The binder covers a largely nonpolar surface of a VRR-NUC domain-containing protein from Arthrobacter agilis. Strands, loops and a helix of the target meet here, presenting aromatic and aliphatic side chains alongside a few polar and charged ones.

Target sequence: MTRFPVLTAAEHRLKMCNAWSEQQLQDKVVQLAEELGWMTFHVYDSRRSNPGWPDLVLVHPVCRRLIIWELKSKNGRATPAQLTWLTALRNLGLNVGIKKPEDWASESIQRELAARADSTIEGTPSA

Starting binder, a 63-residue minibinder: GEKEELKKAVIATLKAALDYLEDNNKNNHHHHHHHFFHFHSGDGKTIAAMRAAIKLAEEIFKE

A model of the two together, with the target as the first chain:
């Protein structure tokens, strides 16, 4: 208790990432995605036609992958409308989800973006 | 059925976003895309991404 905190590298990353705003998380995700060959865009029309639609769409034309994520800060919450949309989209077979700074700190986001396929059907742990 | 209507809503949502972007481009304003609306520099890359997303969603839905 009177010593320097004993944080692993992973625990330090989590603490640093949890301070990020939603925009800071988004900037990290988009930067890496572009480096890995993804194209990205933001759907901004939830108020008028599709309340709760996830904001970030990622397309990898070479790997033929489509990902649709809702990004949140550490304390951000998915609304009921967002959860309904995410559930429906997943049931259609789309790769969708909510991503938070902890998913960056754990490297889960990075592994998903680097993978050649969407699922872990091959037993590959998102790396 | 309900599943087919949801698929149509997904495609319509993506197409509406594409139409919105294309309308802004055609207006020939000195319009710069805000960081929140476009994560890439350049309108052409964003349009290509949206078209690719629509095509991939349609392919997934054929299964």
């Amino acid at each position: 208790m009177t010593r320097f905190p004993v944080l692993t590298a992973a625990e330090h990353r989590l603490k640093m990432c949890n301070a990020w705003s939603e925009q800071q998380l988004q900037d990290k995700v988009v930067q890496l995605a572009e480096e890995l060959g993804w194209m990205t865009f933001h759907v901004y029309d939830s108020r008028r036609s599709n309340p709760g639609w996830p904001d970030l769409v990622l397309v990898h034309p070479v790997c033929r992958r489509l990902i649709i994520w809702e990004l949140k800060s550490k304390n951000g919450r998915a609304t009921p409308a967002q959860l309904t949309w995410l559930t429906a989209l997943r049931n259609l077979g789309l790769n969708v989800g909510i991503k938070k700074p902890e998913d960056w700190a754990s490297e889960s986001i990075q592994r998903e973006l680097a993978a050649r396929a969407d699922s872990t059907i091959e037993g590959t742990p998102s790396a | 059925g309900e599943k087919e209507e949801l698929k149509k809503a997904v495609i319509a949502t993506l197409k509406a976003a594409l139409d919105y972007l294309e309308d802004n481009n055609k207006n020939n304003h000195h319009h710069h895309h805000h960081h929140f609306f476009h994560f890439h520099s350049g309108d052409g890359k964003t349009i290509a991404a949206m078209r690719a997303a629509i095509k991939l969603a349609e392919e997934i839905f054929k299964e």

The binder's first helix lies against target N50, W53, W85, A88 and L92 and reaches F41. Its third helix covers target M39, F41, R64, L66, L92 and L94. All structures and binding effects here are model predictions, and experiments might show otherwise.

Each mutant is compared with the parent, the best design so far, which is replaced only when a mutant improves on it. Mutations are always in the binder and come in pairs, so their separate effects can only be inferred.

The mutant K3→R/M50→L is predicted to bind about as well as the parent. In the first helix, R3 keeps the lysine's contact with target L92 and adds a hydrogen bond to the backbone of target N91. In the third, L50 rests on target F41 as methionine did. Elsewhere, binder I60 gains target G93, but binder T13 loses its hydrogen bond to target N50 and binder A53 leaves F41. Gains and losses may cancel.

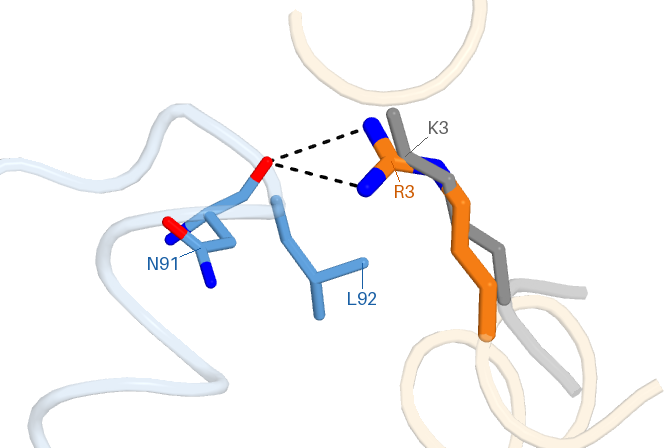
K3→R beside target N91 and L92, with the old side chain gray, the new one orange and target residues blue. In every panel, a dashed line is a polar contact in that particular model; the text follows the consensus of the predictions, so the two can differ.

A9→N/M50→F is predicted to bind worse, and its position on the target is uncertain. In the parent, A9 only grazes target W85, while M50 lies against target F41. Since leucine appears acceptable at 50, a rigid ring may be too bulky there, although the polar asparagine could also be responsible.

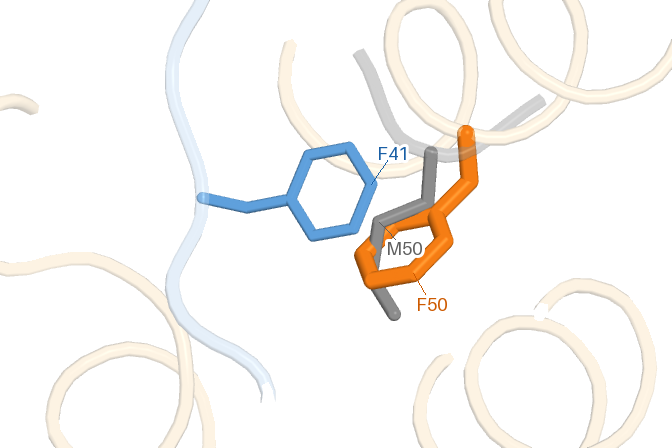
M50→F with target F41.

For H35→F/L56→F, predicted binding is far worse, with no reliable placement. H35, in the second helix, has no lasting target contact, whereas L56, in the third, sits against target R64 and L66. Crowding by the ring at 56 is the more direct explanation.

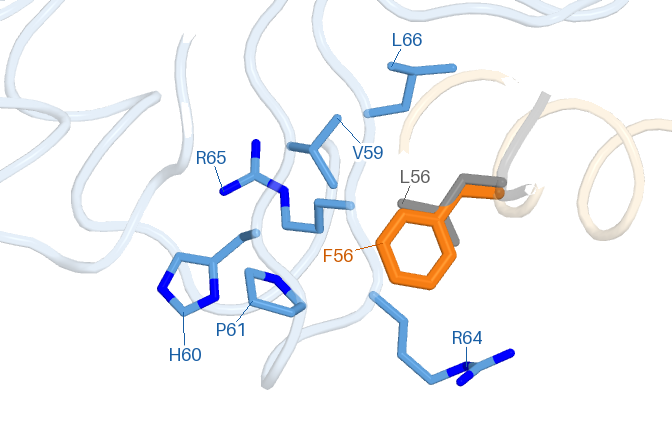
L56→F among target V59, H60, P61, R64, R65 and L66.

K7→Y/F39→S is also predicted to bind far worse and cannot be docked with confidence. The parent's K7 touches target L92, and a stiff tyrosine may fit less readily than lysine's flexible chain. Binder F39 has no regular partner on the target, but replacing it with serine could disturb the binder's own fold.

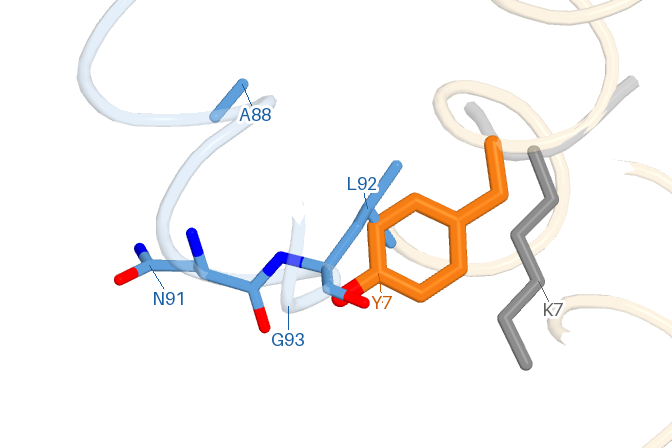
K7→Y, overlaid on the parent's pose, near target A88, N91, L92 and G93.

With F39→Y/A49→I, the design is predicted to bind worse, and the complex is poorly defined. The parent's A49, in the third helix, nestles against target M39 and F41. Isoleucine branches close to the backbone and may hold the helix away from them, though the added hydroxyl at binder position 39 could contribute.

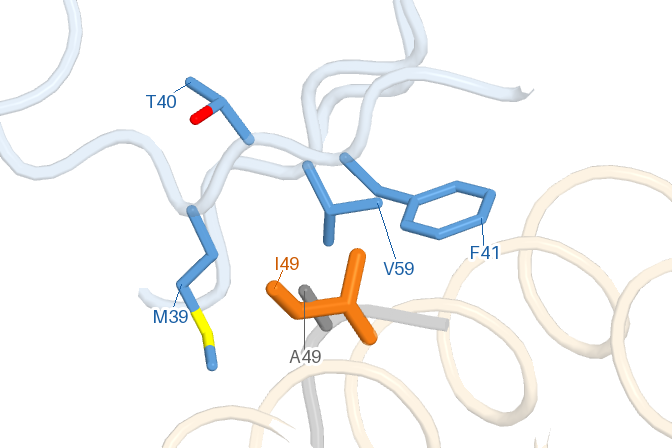
A49→I with target M39, T40, F41 and V59.

V10→L/K45→N is predicted to bind far worse, leaving no dependable arrangement to inspect. The parent's V10 meets the ring of target W53, while K45 merely brushes target M39. Leucine is nonpolar like valine but reaches farther, so it may overfill the space beside the tryptophan.

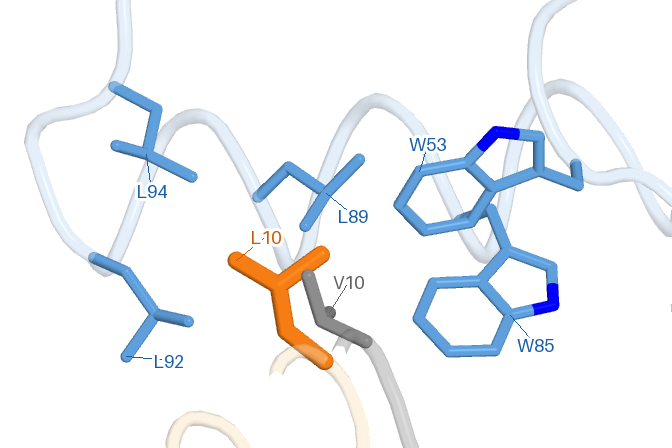
V10→L among target W53, W85, L89, L92 and L94.

The second-helix mutant F39→W/H40→D is predicted to bind worse, again with an uncertain placement. Binder F39 makes no persistent contact, and H40 only skims target T40. The contacts do not explain this result.

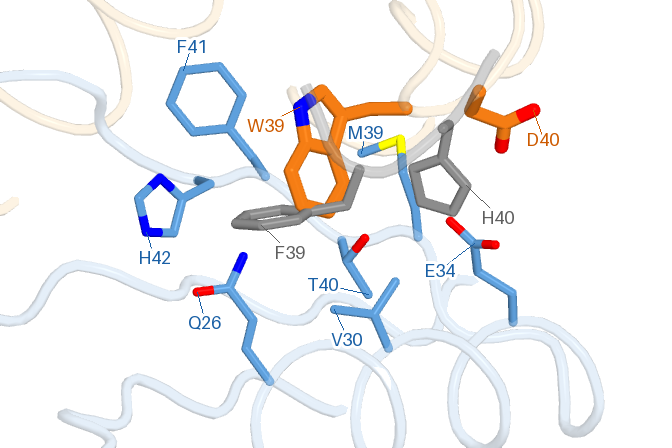
F39→W/H40→D with target Q26, V30, E34, M39, T40, F41 and H42.

Predicted binding is far worse for F36→Y/A57→E, which finds no convincing position. Binder F36 has no stable target contact, but A57 lies just within reach of target L66. Glutamate would bring a charge to this nonpolar patch, where shedding its water is probably costly.

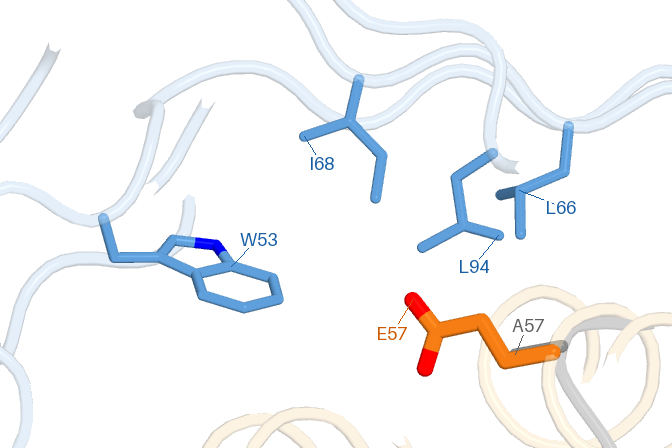
A57→E, superposed on the parent's pose, with target W53, L66, I68 and L94.

A9→R/A52→M is predicted to bind better. The alanines hardly reached target W85 and V59, respectively. Now R9 lies against W85, and M52, in the third helix, extends to target P61. Arginine's long chain and flat tip suit an aromatic ring, and methionine suits the nonpolar ring of proline. Added contact at either site may outweigh binder L14's lost contact with target F41. This mutant becomes the parent.

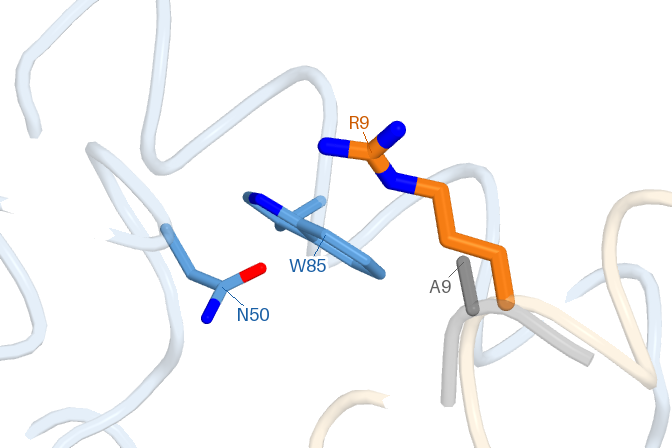
A9→R with target N50 and W85.

L14→K/A48→M is predicted to bind far worse, and its docking is unresolved. In this parent, L14 lightly touches target W53, and A48 has no consistent target contact. Position 14 neighbors the rings of target F41 and W53, a setting that probably disfavors a buried lysine charge.

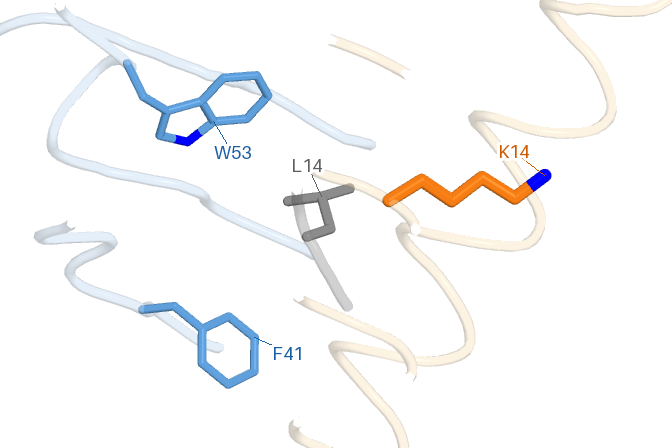
L14→K with target F41 and W53.

A49→I/A53→R is likewise predicted to bind far worse, with no trustworthy model of the complex. Binder A49 contacts target M39, and A53 sits at the edge of contact with target V59 and L66. Both alanines face the target's strands, where there may be little room for a branched side chain or a long, charged one.

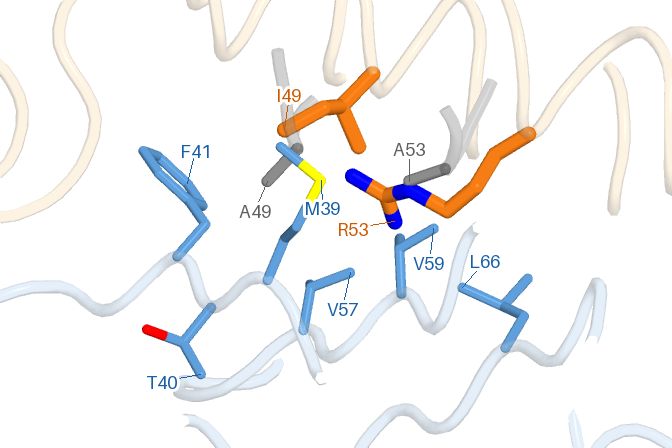
A49→I/A53→R facing target M39, T40, F41, V57, V59 and L66.

For L6→M/T13→V, both in the first helix, the prediction is better binding. M6 keeps leucine's contacts with target A88 and L92 and also reaches target W85. V13 gives up threonine's hydrogen bond to target N50 but lies against both N50 and target W53. Valine has nearly threonine's shape with a methyl in place of the hydroxyl, so nonpolar contact may serve as well here as the hydrogen bond. Both mutations are carried forward.

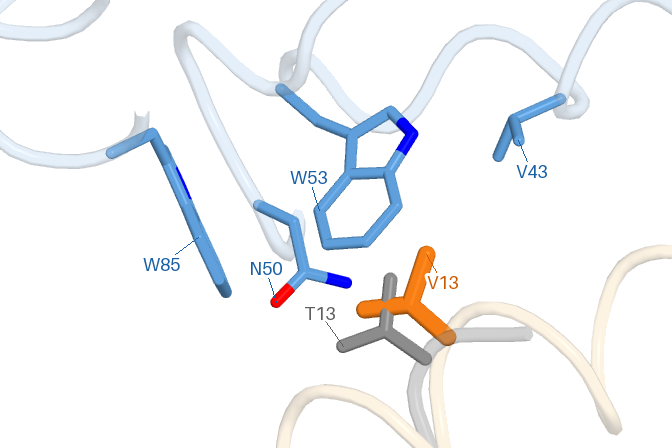
T13→V among target V43, N50, W53 and W85.

D23→R/F61→L is predicted to bind worse. The first-helix D23 had no lasting contact, but R23 comes close to target R48, pairing like charges. At the end of the third helix, L61 still touches target L92 and L94, though with a smaller side chain than phenylalanine, and binder I60 loses contact with target G93. Repulsion, looser packing or both could account for the decline.

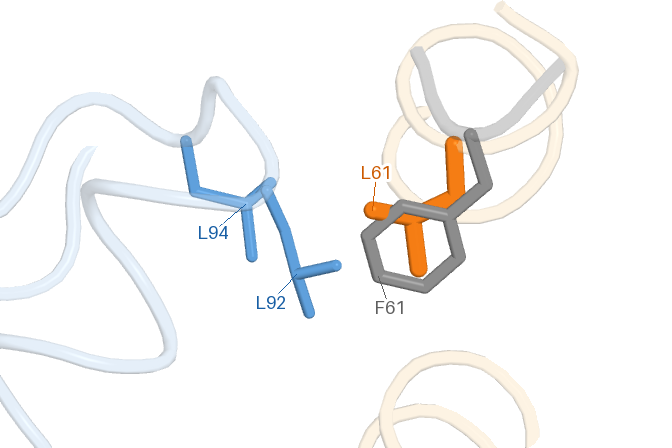
F61→L with target L92 and L94.

With A17→T/E59→L, binding is predicted to be far worse, and no placement is convincing. The parent's A17 just reaches target V43, and E59 forms a salt bridge with target R64. Leucine cannot make that bridge, while threonine adds bulk and favors a helix less than alanine does. Either could matter.

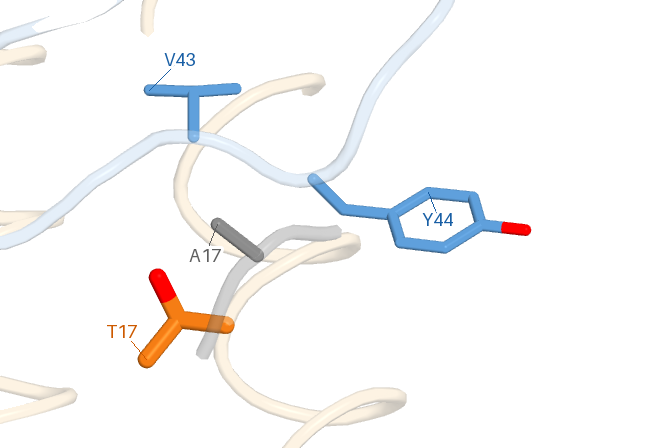
A17→T, laid onto the parent's pose, near target V43 and Y44.

R9→Y/L56→Y is predicted to bind far worse and has no well-defined bound position. It replaces the arginine against target W85 and the leucine against target R64, R65 and L66. Both aromatic substitutions at 56 thus accompany large losses, suggesting limited room, although neither is tested alone.

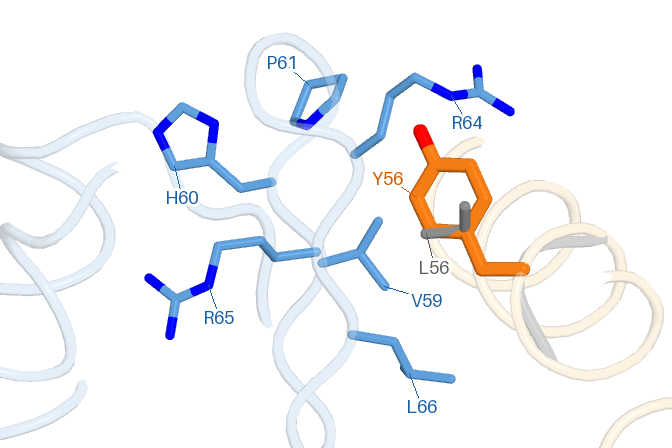
L56→Y among target V59, H60, P61, R64, R65 and L66.

K45→E/A57→M leaves predicted binding essentially unchanged. E45 grazes target M39 just as lysine did, so charge seems to matter little there. M57 turns alanine's marginal contacts with target L66 and L94 into firm ones, while binder I60 loses target G93. The tolerance of methionine suggests that glutamate's charge, more than its length, is the likely difficulty at 57. The parent is retained.

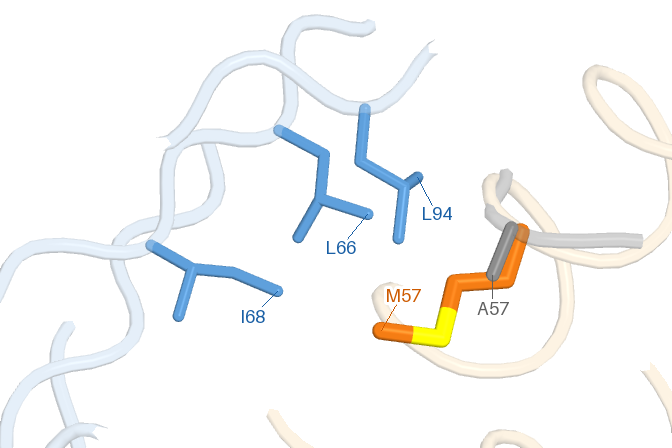
A57→M with target L66, I68 and L94.

V10→S/F61→H is predicted to bind far worse, with its orientation in doubt. In the parent, V10 touches target W53 and L89, and F61 covers target L92 and L94. Both replacements put polar groups against nonpolar surfaces. Together with the earlier leucine mutant, this hints that position 10 needs both valine's size and its hydrophobicity.

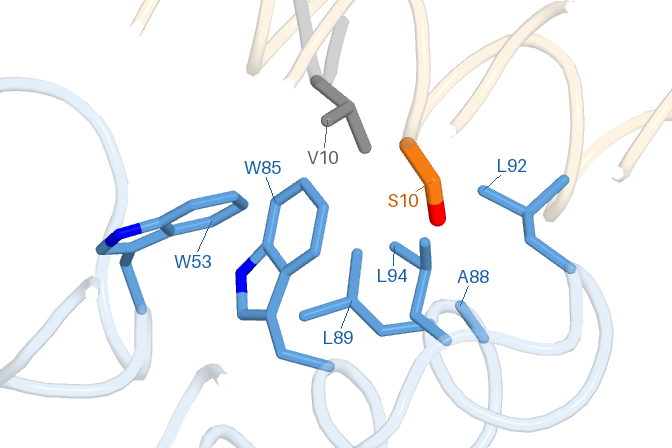
V10→S among target W53, W85, A88, L89, L92 and L94.

K26→A/L56→V is predicted to bind better. Position 26, in the first helix, makes no steady contact with either side chain. V56 retains target R64 and R65 and trades target L66 for V59. Binder M52 gains target M39 and binder A53 gains V59, while binder V10 loses target L89 and I60 loses G93. The smaller valine may let the third helix settle against the strands, consistent with the aromatic mutants at 56. Both mutations are kept.

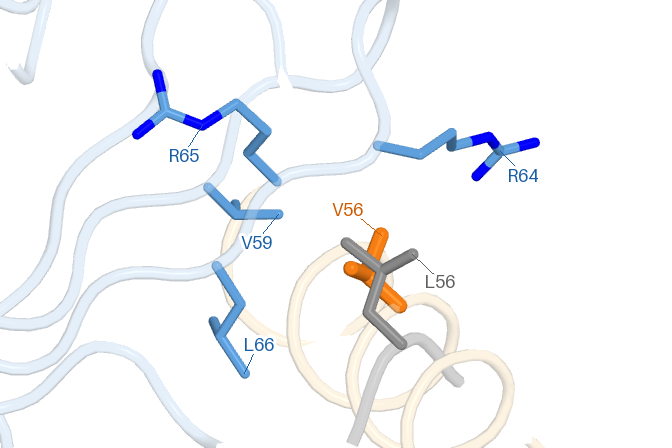
L56→V with target V59, R64, R65 and L66.

This mutant is the best design overall. It carries L6→M/A9→R/T13→V/K26→A/A52→M/L56→V, has a confidently modelled interface, and is predicted to bind far better than the starting binder.

Final sequence: GEKEEMKKRVIAVLKAALDYLEDNNANNHHHHHHHFFHFHSGDGKTIAAMRMAIKVAEEIFKE

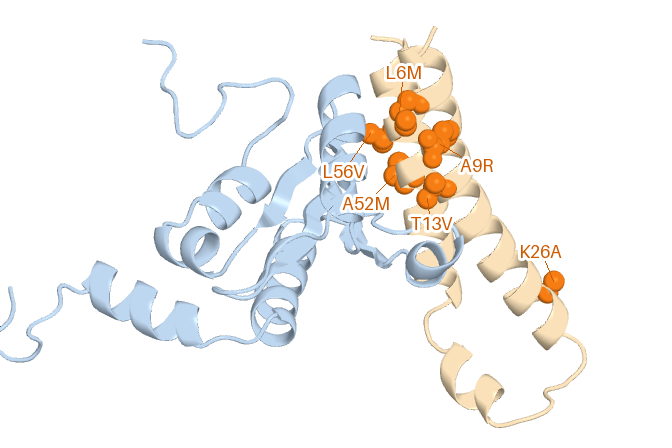
The final complex, with the target pale blue, the binder pale orange and side chains that differ from the start as orange spheres.

For this target, the predictions favor closely fitted nonpolar side chains on the first and third helices. In the first, they favor methionine at 6 against target A88 and L92, valines at 10 and 13 against target W53, and leucine at 14 against target F41. Lysines at 3 and 7 rest on target L92, and Y20 meets target D45. Arginine at 9 arrives with an improvement, but its contact with target W85 does not persist in the final model.

In the third helix, the predictions favor alanines at 49 and 53, methionine or leucine at 50 beside target F41, methionine at 52 reaching target M39, V59 and P61, and a compact valine at 56. Binder I60 and F61 cover the target's leucine patch, and E59 pairs with target R64. With the caution that no mutation is isolated, the predictions disfavor rings at 50 and 56, added bulk at 10, 49 and 53, polar or charged groups at 10, 14, 57 and 61, loss of the glutamate at 59, and positive charge near target R48.